# Side-chain requirements for a minibinder against a Polynucleobacter PqqD family protein

The target is a PqqD family protein from Polynucleobacter: MSNYYEINSPHVISESLGGETVIINLQTGTYHNLNGNSSRVWQALTRPVDLDTLVDAVRCAPPVQERPDLQRALAFFLESLLAQELVRIAIKPEQVESLDVIDLSSLELICESYTDMQDLLGLDPIHEVDPQAGWPNKIQTPPA

The starting minibinder is: SRERRRRLEEIQRRISRLVDRIIDYWRRKLRDDDDDDEEELIEEKYEKIYDKLVRMIIKKLGQ

All structures and binding outcomes described here are computed predictions rather than measurements.

## The first helix and its neighbors on the second

The first trial puts tyrosine in place of the binder's Trp26 and is expected to reduce affinity. Tryptophan, on the first helix, rests against target Leu121. Tyrosine also reaches target Leu26 and Leu123 and hydrogen-bonds to the target backbone from Leu120 to Gly122. These richer contacts do not explain the loss.

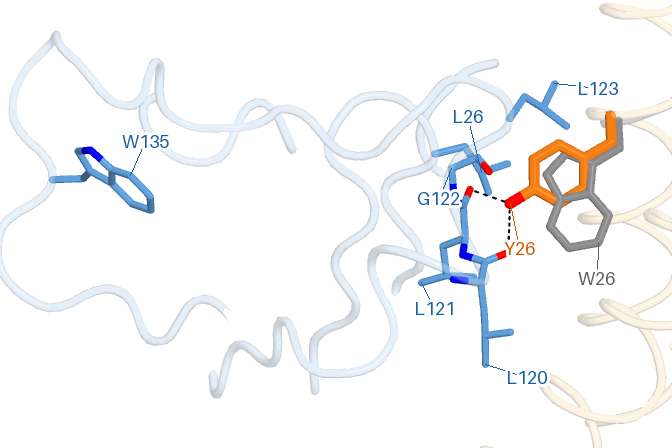
Tyrosine (orange) in place of Trp26 (gray), with target residues including Leu26, Leu121 and Leu123 in blue. Each close-up shows one of several predicted models, with close polar atoms joined by dashes; the text goes by what most predictions agree on, which may be fewer bonds.

Tyrosine in place of Arg17, with threonine in place of Lys45 on the second helix, gives a large predicted loss. Originally, Arg17 forms a salt bridge with target Glu15, and Lys45 hydrogen-bonds to the backbone of target Leu120. The variant cannot be placed reliably, so its contacts are unknown and neither edit can be singled out.

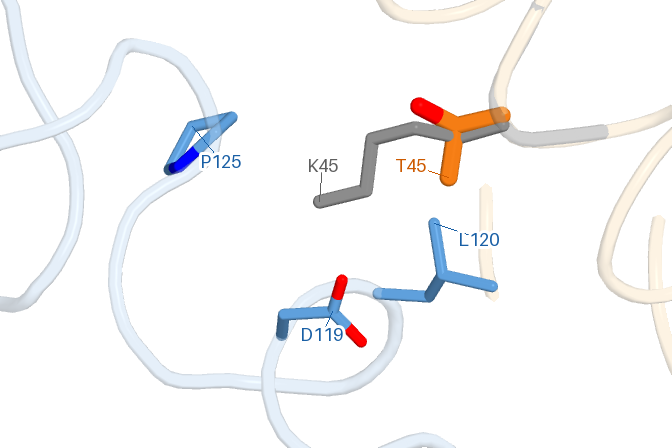
Threonine in place of Lys45, laid onto the earlier pose near target Asp119, Leu120 and Pro125.

With methionine in place of Trp26 and aspartate in place of Leu41, the modelled interaction gets weaker. Methionine still meets target Leu121, but aspartate gives up leucine's nonpolar contact with target Pro125. Binder Arg14 also loses its salt bridge to target Glu15. Either edit could be responsible.

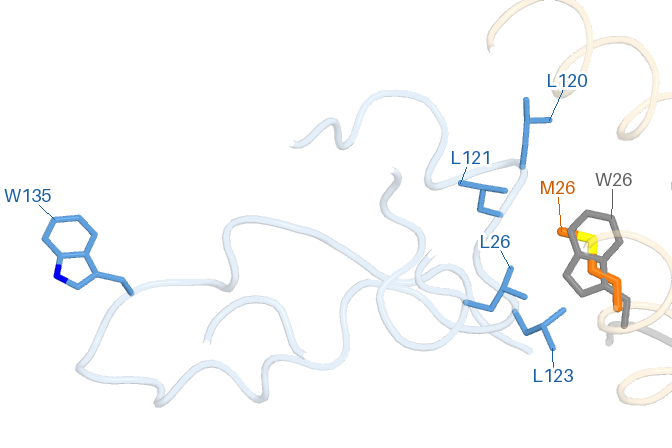
Methionine in place of Trp26, near target Leu26, Leu121 and Leu123.

The calculation disfavors phenylalanine in place of Arg21 combined with asparagine in place of Leu30. Phenylalanine stays against target Ile13 but cannot reproduce arginine's bonds to target Glu15 and the Ser14 backbone, a plausible cost. Asparagine only grazes target Leu123, from a position that previously had no stable partner.

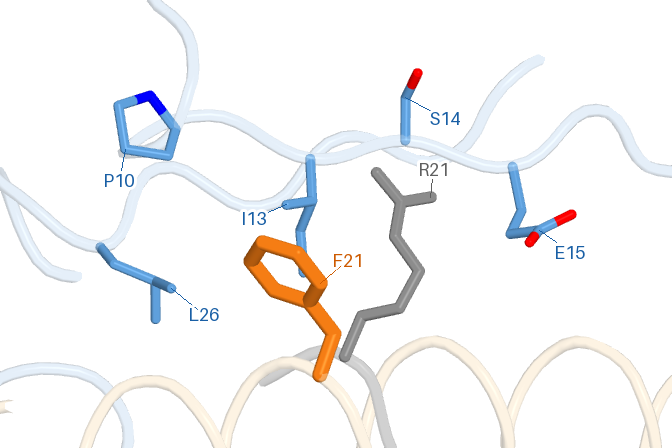
Phenylalanine in place of Arg21, beside target Ile13, Ser14 and Glu15.

Glutamate in place of Tyr25 and arginine in place of Lys29 are together expected to reduce affinity sharply. Tyr25 lies against target Pro10, His11 and Leu26, whereas Lys29 makes no lasting contact. Removing the aromatic ring therefore seems the likelier cause, although no dependable model of this complex emerges.

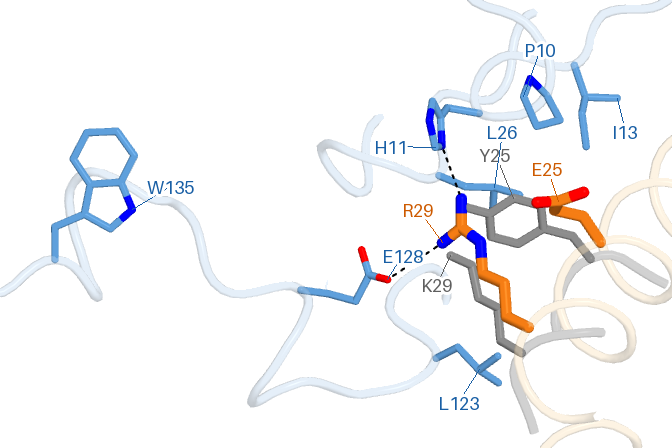
Glutamate in place of Tyr25 and arginine in place of Lys29, near target Pro10, His11 and Leu26.

Tyrosine in place of Lys45 brings a predicted loss. The ring touches target Leu120 and Pro125, but lysine's hydrogen bond to the Leu120 backbone disappears, and binder Trp26 shifts from target Leu121 to Pro125. Added packing apparently does not make up for the polar contact.

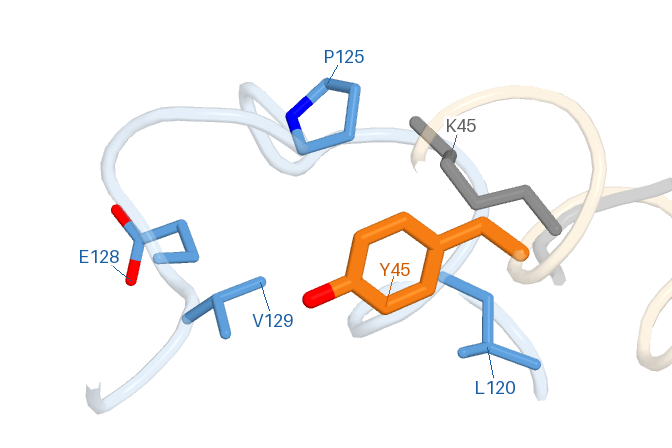
Tyrosine in place of Lys45 near target Leu120 and Pro125, with the old binder laid onto the new pose.

A variant with serine in place of Arg17 and glutamine in place of Lys45 is expected to be a weaker binder. Serine loses the salt bridge to target Glu15, while glutamine merely brushes target Leu120 and Leu123, without the backbone hydrogen bond. Both edits remove a positive charge, and their effects cannot be separated here.

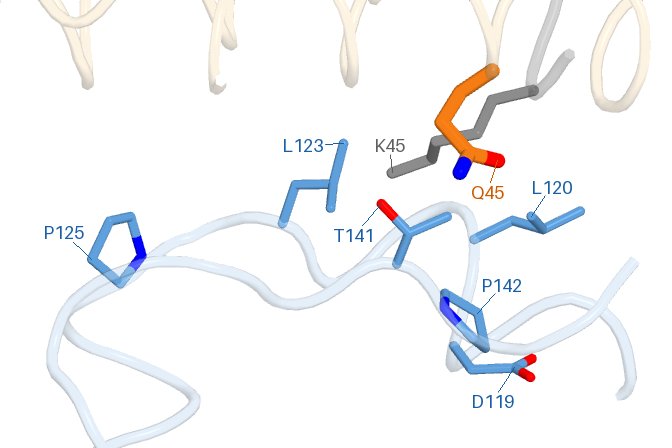
Glutamine in place of Lys45, near target Asp119, Leu120 and Leu123.

## The target's strands and adjoining loops

Phenylalanine in place of Leu18, paired with valine in place of Ile57, is disfavored by the calculation. Phenylalanine covers the same target residues as leucine, including Ile13, Val22 and Ile24, while the shorter valine keeps target Leu17 but loses Val22. Binder Arg17 also loses its salt bridge, suggesting that the altered volumes disturb how the helices sit.

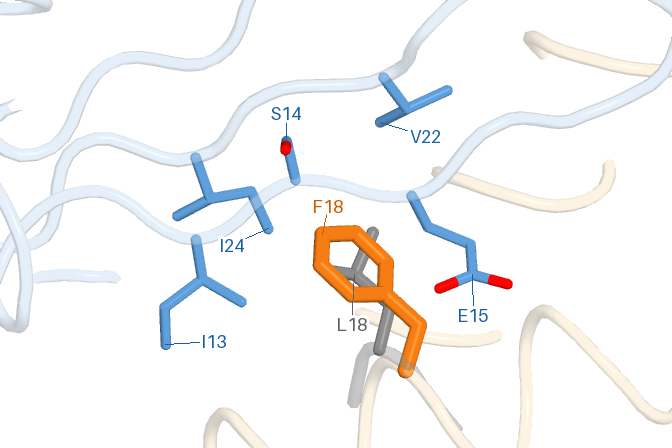
Phenylalanine in place of Leu18, among target Ile13, Glu15, Val22 and Ile24.

Tryptophan in place of Tyr25 weakens the modelled interaction. The larger ring retains target Leu26 and reaches Leu123, but leaves target Pro10 and His11, giving up the hydrogen bond to the histidine. This loop seems to suit tyrosine's particular shape and hydroxyl group, beyond aromatic character alone.

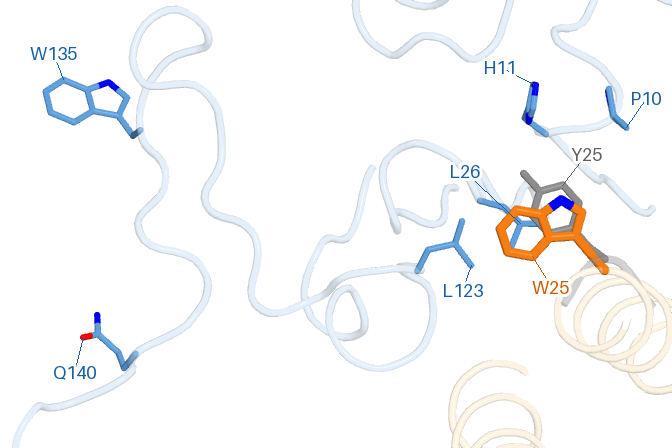
Tryptophan in place of Tyr25, with target Pro10, His11, Leu26 and Leu123.

Histidine in place of Lys52 produces a large predicted gain. Lysine, on the second helix, forms a salt bridge with target Asp116 and touches Met117. Histidine keeps the methionine contact, lies against target Tyr31, and hydrogen-bonds to both Tyr31 and Asp116. Its compact ring can donate and accept hydrogen bonds, which may suit this junction of strand and loop. Although binder Met56 loses contact with target Val22 and Tyr114, this variant becomes the current lead, and His52 is carried forward.

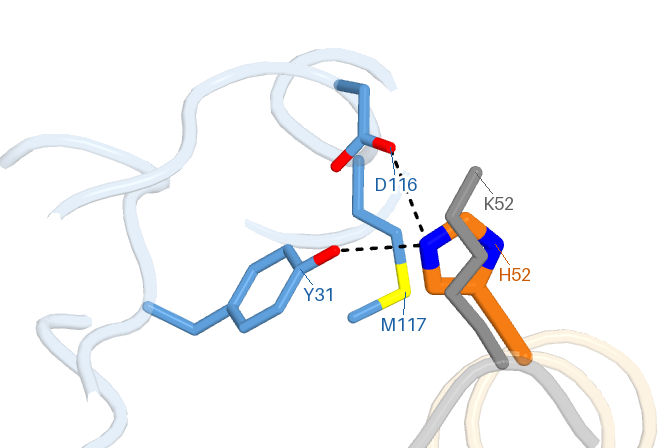
Histidine in place of Lys52, beside target Tyr31, Asp116 and Met117.

## Around the target's short helix

In the current lead, glutamine in place of Lys45 is strongly disfavored by the calculation. Glutamine scarcely reaches target Leu120 and makes no bond to its backbone. Binder His52 also loses its hydrogen bond to target Asp116, and binder Leu53 parts from target Tyr31, so lysine may help position the whole second helix.

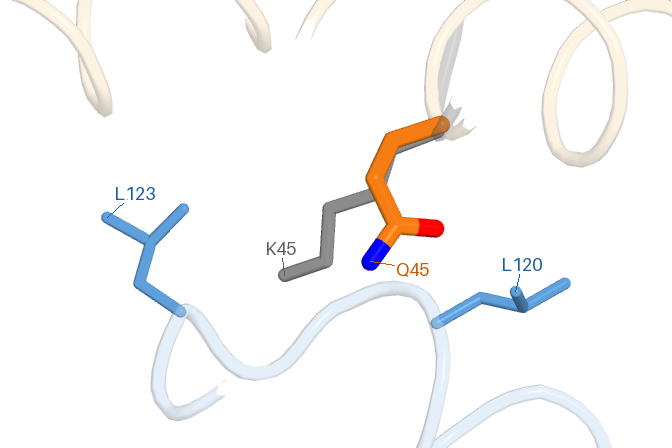
Glutamine in place of Lys45, with target Leu120 and Leu123.

Phenylalanine in place of Arg17, with leucine in place of Lys48, leaves predicted affinity essentially unchanged, and neither edit is kept. Leucine rests on target Leu120 as lysine does, while phenylalanine trades the salt bridge with target Glu15 for a glancing contact. Unless the edits offset each other, that bridge is dispensable, perhaps because binder Arg14 and Arg21 engage the same glutamate.

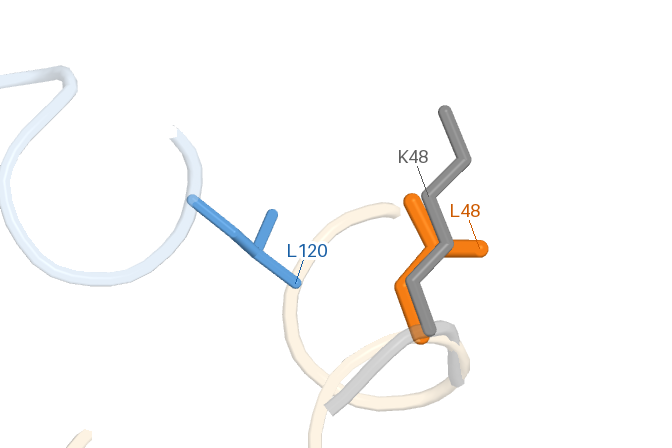
Leucine in place of Lys48, next to target Leu120.

Tryptophan in place of Ile22 is about neutral in the calculation and is not retained. Isoleucine contacts target Ile13, Ile24 and Leu26; tryptophan keeps Leu26 and extends to target Leu121, bonding to its backbone. That gain may be cancelled elsewhere, as binder Tyr25 loses packing against target Pro10 and His11 and binder Lys45 loses its backbone hydrogen bond.

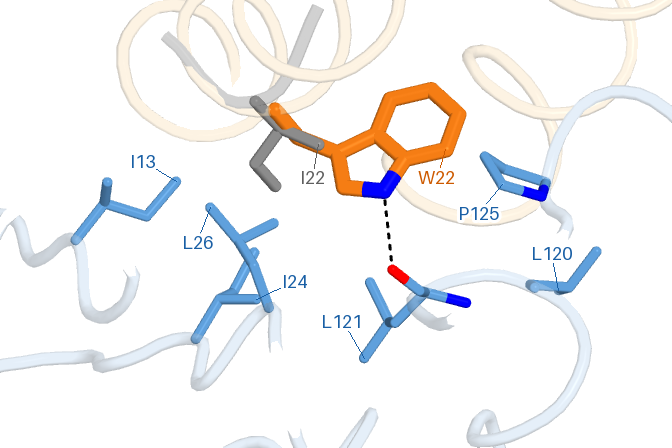
Tryptophan in place of Ile22, among target Ile13, Ile24, Leu26 and Leu121.

## Along the binder's second helix

Asparagine in place of Lys60 is expected to reduce affinity. Lysine lies along target Asn33 and pairs with target Glu112, whereas asparagine finds no consistent partner. It probably lacks both the reach and the charge for this site.

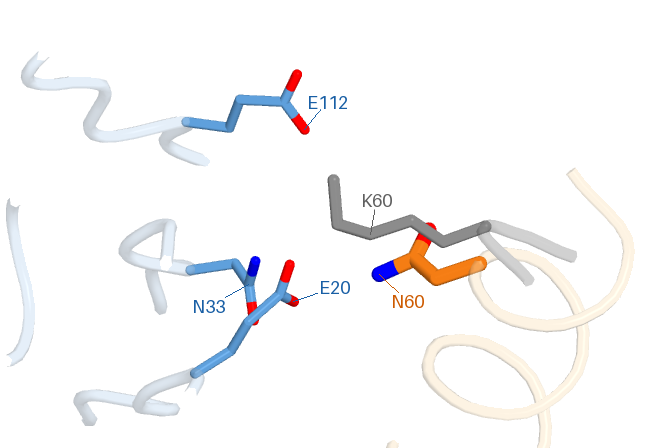
Asparagine in place of Lys60, near target Glu20, Asn33 and Glu112.

With serine in place of Glu38, the modelled interaction gets weaker. In the current lead, glutamate touches and hydrogen-bonds to target His127. Serine meets target Ile126 instead and is presumably too short to preserve that bond.

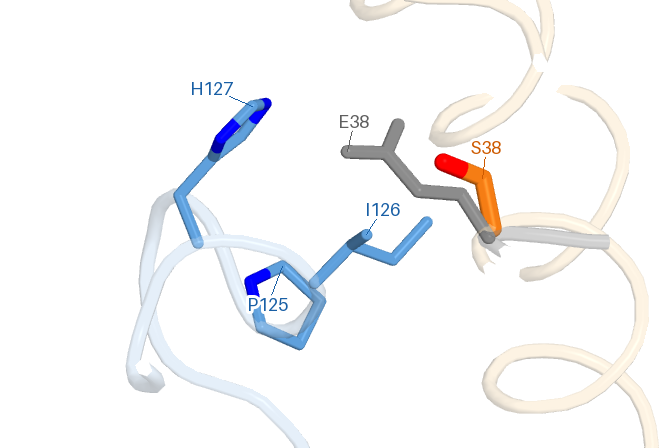
Serine in place of Glu38, beside target Pro125, Ile126 and His127.

Isoleucine in place of Lys45 causes a large predicted loss. The binding arrangement becomes too uncertain to interpret, but isoleucine's side chain cannot donate lysine's hydrogen bond to the target Leu120 backbone. Since glutamine and tyrosine also fall short, the position appears to prefer a long, flexible, charged donor.

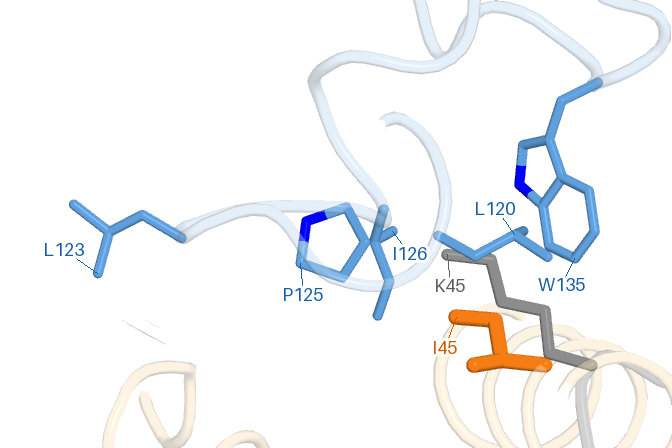
Isoleucine in place of Lys45, near target Leu120, Leu123 and Pro125.

The variant with glutamine in place of Glu38 and glycine in place of Leu53 is expected to be a much weaker binder. Its position on the target is unresolved. Glycine removes the side chain that fits among target Ile24, Tyr31 and Met117, and it tends to destabilize helices, but neutralizing the partner of target His127 may also contribute.

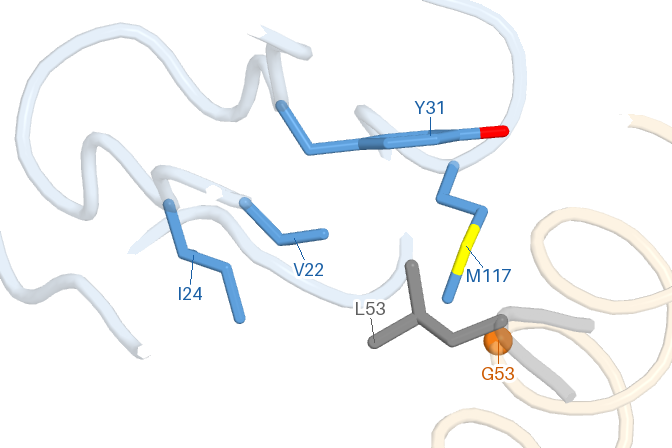
Glycine in place of Leu53, with target Val22, Ile24, Tyr31 and Met117.

Lysine in place of Gln12, together with phenylalanine in place of Met56, is expected to enhance affinity, and both edits are kept. Methionine touches only target Tyr31, whereas phenylalanine spans target Tyr31, Asn33 and Tyr114. The gain comes even though binder His52 loses its packing against Tyr31 and its bond to target Asp116. Position 12 has no stable target contact before or after, so aromatic packing is the likelier explanation, although the edits are not tested separately.

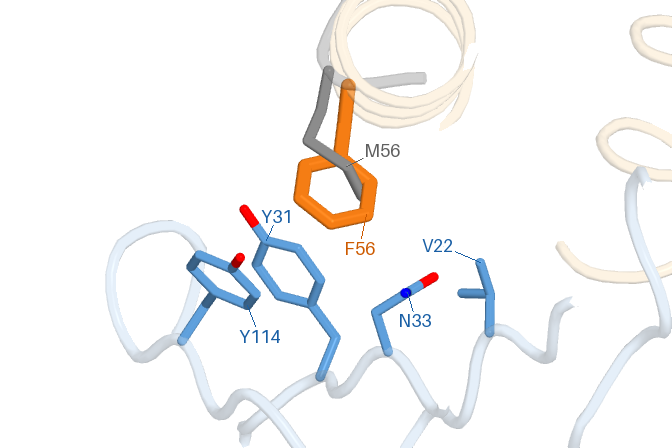
Phenylalanine in place of Met56, among target Tyr31, Asn33 and Tyr114.

## The interface as a whole

The best design overall carries Lys12, His52 and Phe56. Its interface is modelled with confidence, and it represents a large predicted gain over the start.

Its sequence is: SRERRRRLEEIKRRISRLVDRIIDYWRRKLRDDDDDDEEELIEEKYEKIYDHLVRFIIKKLGQ

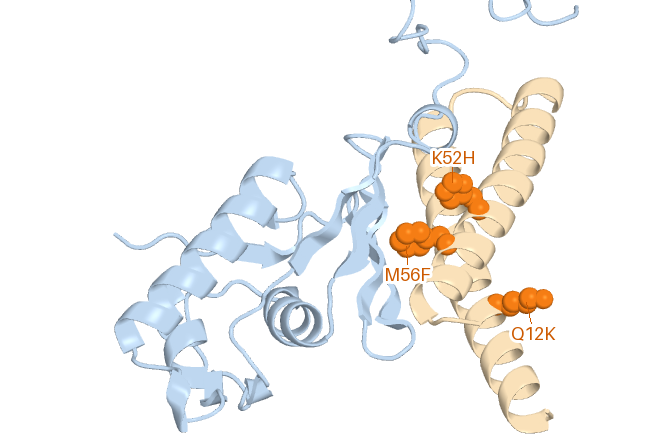
The final complex, with the target pale blue, the binder pale orange and side chains that differ from the start as orange spheres.

The predictions favor a nonpolar center, with binder Leu18, Ile22, Leu53 and Ile57 against the target's strands, and binder Trp26 and Ile49 against target Leu121. Beside it, they favor a hydrogen-bonding histidine at binder position 52 and, probably, an aromatic ring at 56, both facing target Tyr31.

Around this center, the preferred binder side chains are long and polar: arginines at 14 and 21 for target Glu15, tyrosine at 25 for target His11, glutamate at 38, and lysine at 60 for target Glu112. Binder Lys45, which in the final model bonds to the backbone of target Asp119 and Gly122, is preferred over every replacement tried. Binder positions 17, 22 and 48 appear more tolerant.

The calculations argue against replacing Lys45 or Tyr25, shortening the charged residues at 38 and 60, and, less certainly, resizing the central leucines. Extra contacts alone do not ensure a predicted gain, particularly when they displace an existing hydrogen bond.